Nanobody variants against ribosomal protein bS20

A tyrosine stands out among the alanines, serines and charged residues on a helical face of bS20, a protein of the bacterial small ribosomal subunit. This face is the target site for a 121-residue nanobody. All structures and binding changes here are computed, and none is confirmed by measurement.

Target sequence: MPHHKSCKKRLITAKKRNERNRQNRAMMRSRIKNYRTNVEQMSAEDKAEAVSSMYSLIDSQARKGLMPRSRASRLKARMAAAAAK

Starting nanobody: EVQLVESGGGVVQPGGSLRLSCAASGFTLSDYIMYWYRQAAGIERELIASILDDGIIAYVDSVKGRFTISRDNSENTMYLQMNSLRAEDTGLYYCAAIGPRSSRRHPPLYWGQGTLVTVSS

A model of the two together, with the target as the first chain:
């Protein structure tokens, strides 16, 4: 089997994986920023839904290995506390 | 069918204590984020305390140190212990739940009927 072609396929696959992970982190950071900016102004129902949505997003990040479990737990606590202000 | 039923409300003097209960049926409490809200007359409902499915707890500043949220998964019940009650704590107290956390995106939000707390001198 050609060693050169096998190396090129692995580099392309790694580049695609890194790009997807970067896009996912950018989406996550945007969601956190929007939440922090808007949560104090939300209605009671919107706050409950926003906390749940942020929790699901943070847990997904931890499940994907993009965030340590300890960081995910601390971030969830911060999201809940922000809704409680 | 998911149902939340609050109980434990009543009339109490300033400085007194009450314990509210929120009995859940039709779901497992530990799969849900649970909330306490209150509503004084003429004001929108305000979130006062939360307990998340993994046990993380948060309070608004006005109740920190006086109120304690907890849950008992074996009884499928959430509690709010309210101490050092003040006149401004008067209102209709609701529990709410959103979940299950293991379910699809946008899980539904459920509300109880409310239990009245009156703090009067």

Numbering is sequential along each chain and follows no antibody scheme, and the target's tyrosine is Tyr55. Each variant is compared with its parent, the best design up to that point.

1. Problem: Is the binder predicted to be weaker or stronger with R101W? Solution: Much weaker. In the parent, Arg101 of CDR3 forms a salt bridge with target Asp59, rests against Tyr55, and hydrogen-bonds to Ser56 and the Ser52 backbone. The tryptophan variant cannot be placed reliably on the target, so the cause of the loss is uncertain.

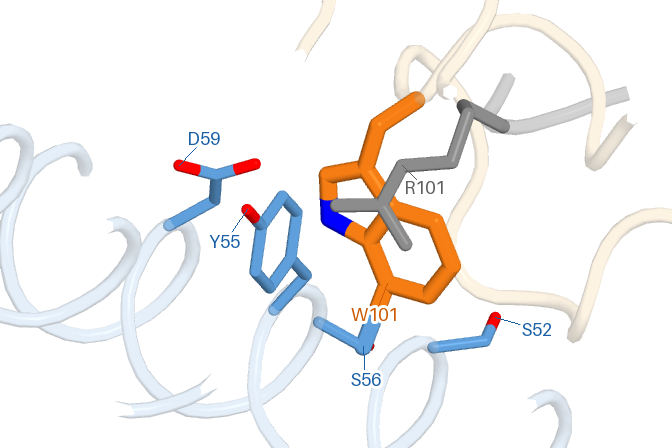
R101W is shown with the old side chain in gray, the new one in orange, and target Ser52, Tyr55, Ser56 and Asp59 in blue. These views use one predicted model apiece and draw its polar contacts as dashes; the discussion ignores those that don't recur across predictions.

2. Problem: What is the predicted binding outcome of D54W? Solution: A large reduction. Asp54 in CDR2 hydrogen-bonds to target Tyr55 and pairs with the positive charge of Lys76. The variant's contacts are unresolved, but a bulky, neutral ring is probably a poor substitute for this small acid.

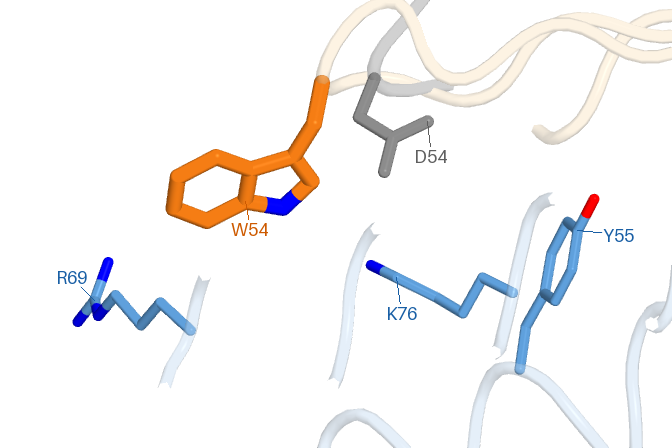
D54W is shown with target Tyr55, Arg69 and Lys76.

3. Problem: Is a gain, a loss or no change expected from L109K? Solution: A large loss. Leu109 in CDR3 lies against target Glu45 and Ala48. Lysine might seem a natural partner for the glutamate, yet no dependable complex emerges, which suggests that leucine's nonpolar contact matters more than an opposite charge.

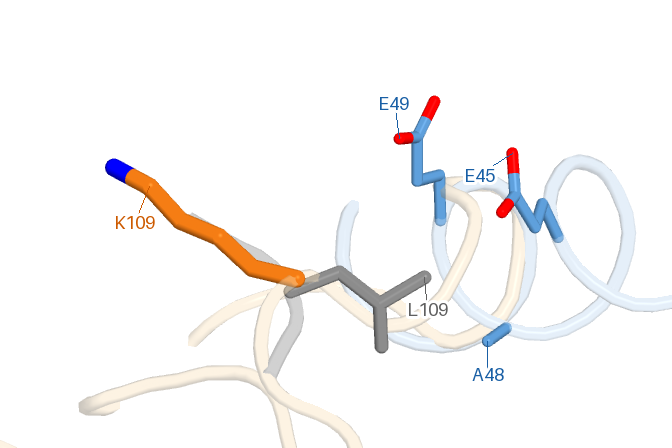
L109K is laid onto the parent's pose beside target Glu45, Ala48 and Glu49.

4. Problem: Which direction does computed binding move with Y35W? Solution: Downward. Tyr35 in CDR1 touches target Ala48 and hydrogen-bonds to its backbone. The variant's placement is uncertain, but tryptophan's larger ring probably cannot put a hydrogen-bond donor where tyrosine holds its hydroxyl.

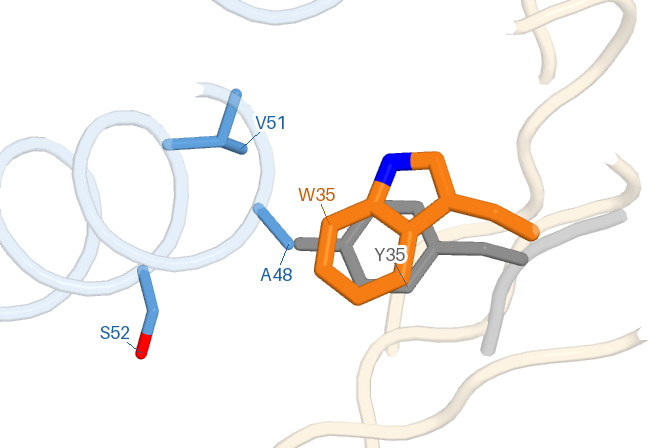
Y35W is shown with target Ala48, Val51 and Ser52.

5. Problem: Does Y35M disrupt the binder's modelled association with the target? Solution: Yes, association is disrupted. Methionine has neither the ring nor the hydroxyl that tyrosine presents to target Ala48. No trustworthy structure shows what it does instead, but hydrophobic character alone seems insufficient.

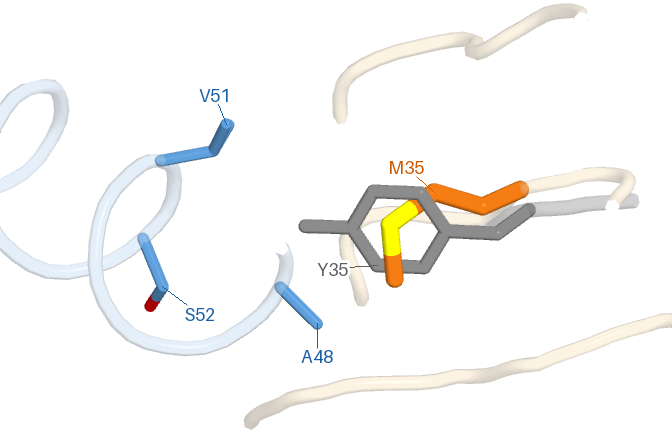
Y35M appears beside target Ala48, Val51 and Ser52.

6. Problem: Keep or toss L109W, going by predicted binding? Solution: Toss; binding worsens greatly. Tryptophan may be too large for the space leucine fills beside target Glu45 and Ala48, although the modelled complex is too uncertain to show this.

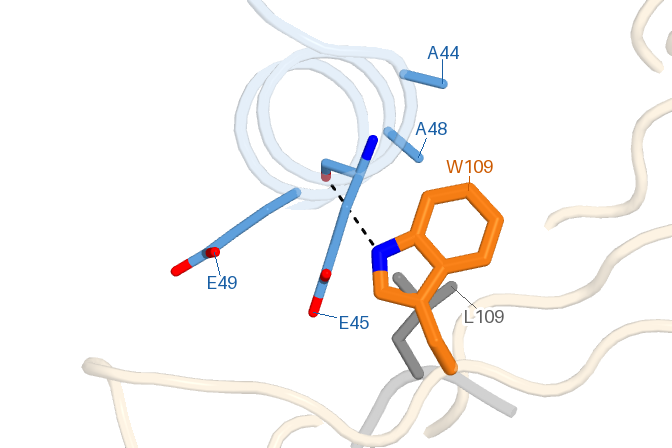
L109W is shown with target Ala44, Glu45, Ala48 and Glu49.

7. Problem: Is predicted binding weaker or stronger with L52R? Solution: Much weaker. Leu52 in CDR2 nestles against target Tyr55 and Ala80. The variant has no well-defined docking, plausibly because arginine brings a long, charged side chain to a nonpolar patch near target Lys76.

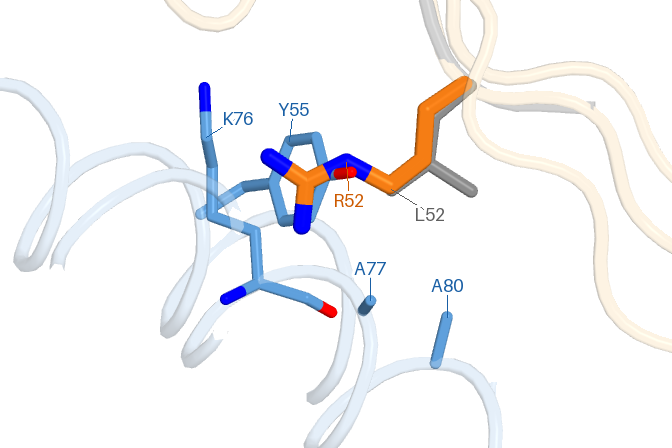
L52R is laid onto the parent's pose beside target Tyr55, Lys76, Ala77 and Ala80.

8. Problem: What is the computed binding outcome of S50M? Solution: An improvement. Ser50 in CDR2 only grazes target Ala80, whereas methionine settles against both Val51 and Ala80. The longer, nonpolar side chain probably fills space that serine leaves empty, outweighing the loss of a hydrogen bond from binder Arg101 to target Ser56. This variant becomes the parent.

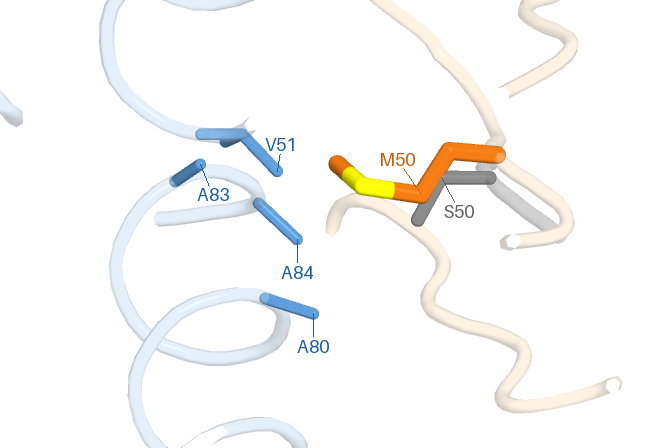
S50M is shown with target Val51, Ala80, Ala83 and Ala84.

9. Problem: Does A58G bring a predicted gain, loss or no change? Solution: A loss. Ala58 in CDR2 sits against target Ala80, which glycine scarcely reaches. A new hydrogen bond from binder Asp53 to target Tyr55 does not compensate. The missing methyl group, or a looser backbone, may be responsible.

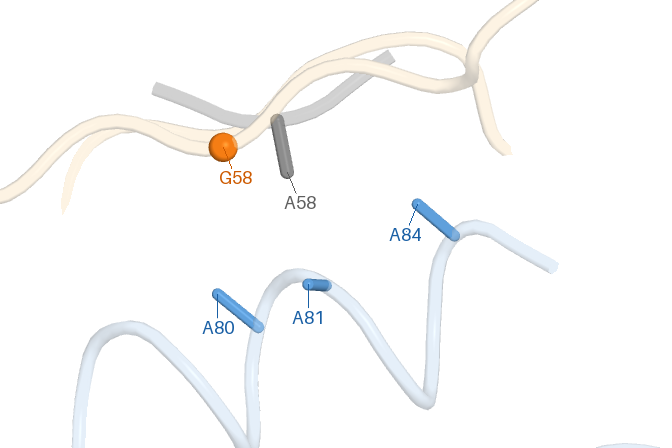
A58G is shown with target Ala80, Ala81 and Ala84.

10. Problem: Which way does modelled binding move with I56F? Solution: Downward. In the parent, Ile56 of CDR2 contacts target Tyr55, Lys76 and Ala77. Phenylalanine keeps Ala77 and reaches Ala80 but gives up Tyr55 and Lys76. The flat ring apparently fits this surface less well than the branched chain.

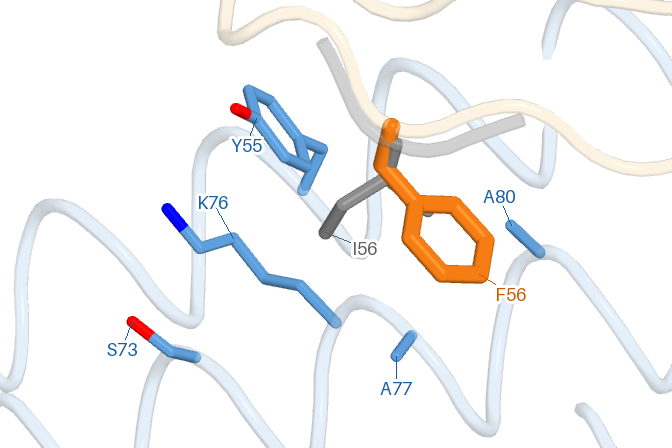
I56F is shown with target Tyr55, Ser73, Lys76, Ala77 and Ala80.

11. Problem: Is L52I predicted to disrupt association with the target? Solution: No, association is promoted. Both isomers lean on target Tyr55 from CDR2. Nearby, binder Asp53 gains a hydrogen bond to Tyr55, while binder Asp54 loses its bond and its contact with that residue. Branching closer to the backbone may adjust the loop, but the contacts do not clearly explain the gain. L52I joins S50M in the parent.

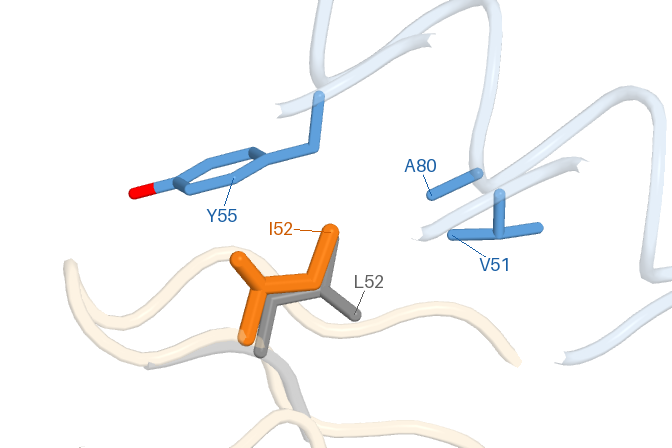
L52I is shown with target Val51, Tyr55 and Ala80.

12. Problem: Keep or toss L109R, judging by computed binding? Solution: Toss; binding worsens sharply. Arginine gives up leucine's contact with target Ala48, while hydrogen-bonding to the Glu45 backbone and forming a salt bridge with Glu49. Binder Arg45 also pairs with target Glu45, and binder Ile98 reaches Ala48. The added polar contacts may not repay the cost of stripping water from charged groups and losing leucine's fit.

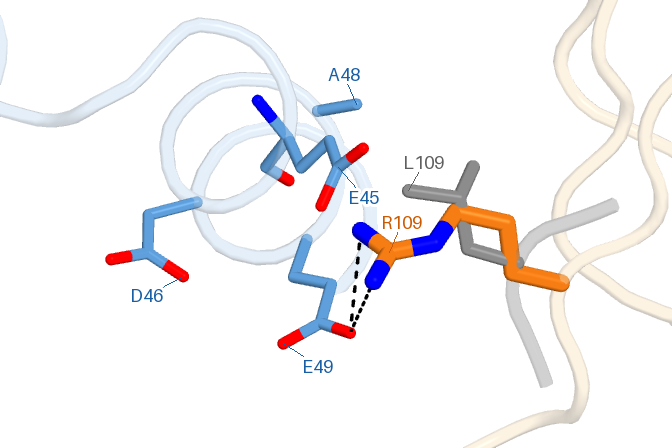
L109R is shown with target Glu45, Asp46, Ala48 and Glu49.

13. Problem: Is the binder expected to be weaker or stronger with D53P? Solution: Stronger. At this CDR2 position, proline stays against target Tyr55 but cannot make aspartate's hydrogen bond to it. Binder Asp54 regains that role, while binder Ile52 now touches target Lys76 and binder Tyr35 touches target Val51. Proline's rigid ring may hold the loop in a shape that suits its neighbors. D53P is carried forward.

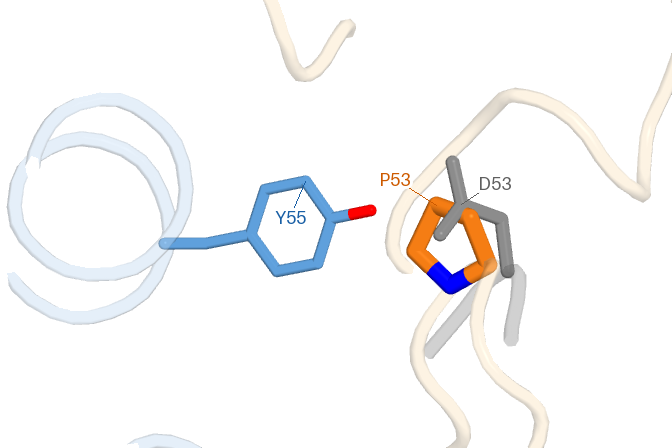
D53P is shown with target Tyr55.

14. Problem: What is the modelled binding outcome of H106R? Solution: No meaningful shift. His106 in CDR3 touches target Glu49 and hydrogen-bonds to it, and arginine trades that bond for a salt bridge. A backbone hydrogen bond to target Ser56 also passes from binder Pro100 to Arg101. The exchanges appear roughly even, and the parent keeps histidine.

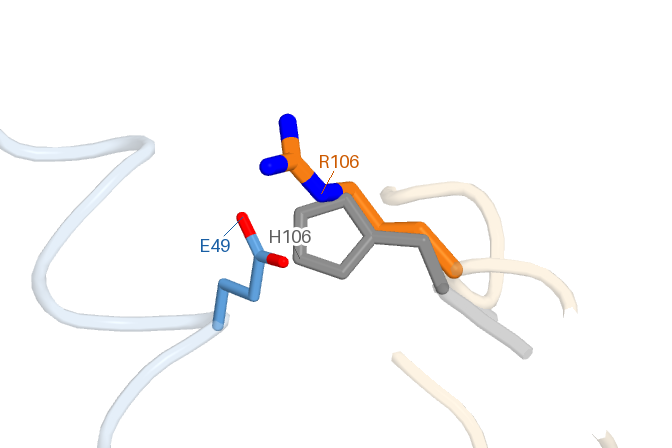
H106R is shown with target Glu49.

15. Problem: Is a gain, a loss or no change predicted from R101Y? Solution: Essentially no change. Arg101 in CDR3 pairs with target Asp59 but also lies near the positive Arg63. Tyrosine instead rests on target Ser52 and Ser53, and its backbone takes over the hydrogen bond from binder Pro100 to target Ser56. New contact and less repulsion may offset the lost salt bridge, so charge alone is unlikely to explain R101W, although that variant has a different parent. Arginine stays.

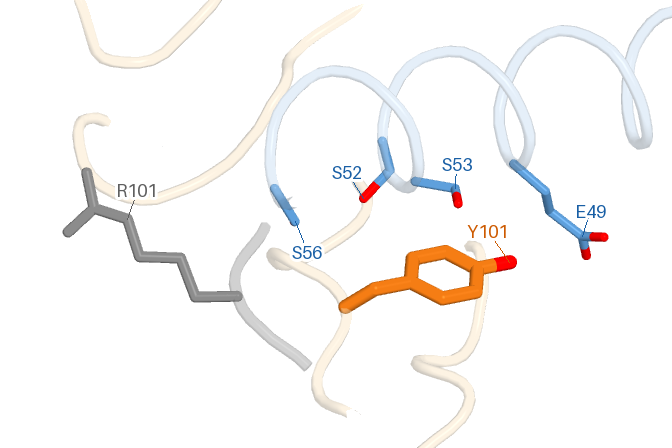
R101Y is shown with the parent laid onto the variant's pose, beside target Glu49, Ser52, Ser53 and Ser56.

16. Problem: Which direction does predicted binding move with L109V? Solution: Steeply downward. Valine still touches target Ala48 but falls short of Glu45. Binder Trp111 gains contact with target Ala44, while binder Tyr35 and Asp54 no longer press against target Val51 and Lys76, respectively. Together with the lysine, tryptophan and arginine variants, this suggests that both leucine's size and its nonpolar character matter.

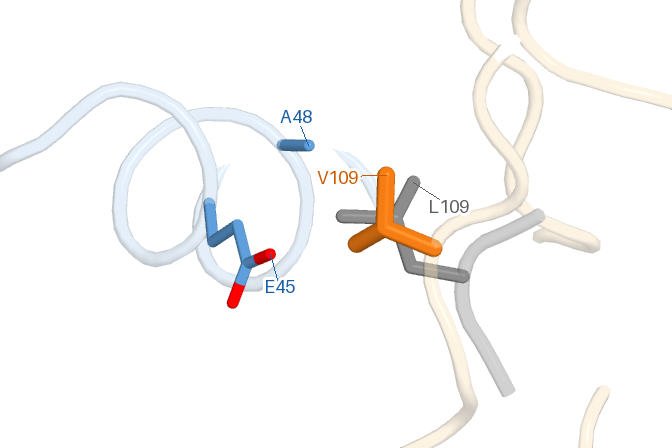
L109V is shown with target Glu45 and Ala48.

The best design of the series is S50M/L52I/D53P. It is predicted to bind far better than the starting nanobody, and its interface is modelled with confidence.

Final sequence: EVQLVESGGGVVQPGGSLRLSCAASGFTLSDYIMYWYRQAAGIERELIAMIIPDGIIAYVDSVKGRFTISRDNSENTMYLQMNSLRAEDTGLYYCAAIGPRSSRRHPPLYWGQGTLVTVSS

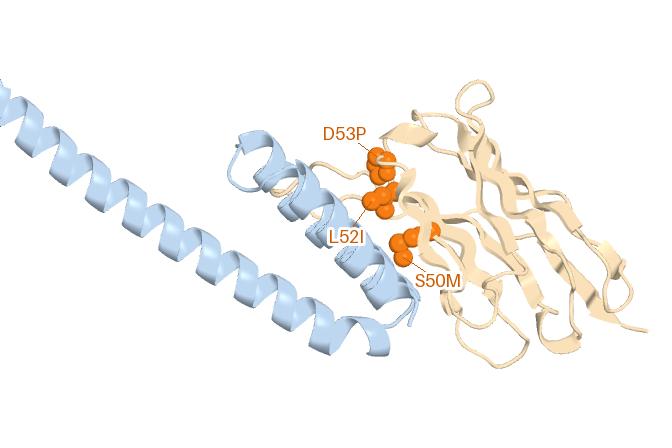
The whole final complex shows the target in pale blue, the binder in pale orange and the S50M/L52I/D53P side chains as orange spheres.

Against this target, the predictions favor a closely fitted, largely nonpolar CDR2. Binder Met50 covers target Val51 and Ala80, binder Ile52 and Pro53 meet target Tyr55, binder Ile56 lies along target Lys76 and Ala77, and binder Ala58 offers a methyl group to target Ala80. Among them, the small acid Asp54 links to target Tyr55 and Lys76.

Outside CDR2, the predictions favor tyrosine at binder position 35, bonded to the backbone of target Ala48, and leucine at 109, against target Glu45 and Ala48. There is more freedom at binder position 106, which accepts histidine or arginine, and at 101, which accepts arginine or tyrosine. The predictions argue against tryptophan at binder positions 35, 54, 101 and 109, methionine at 35, phenylalanine at 56, positive charge at 52 or 109, and shorter side chains at 58 or 109.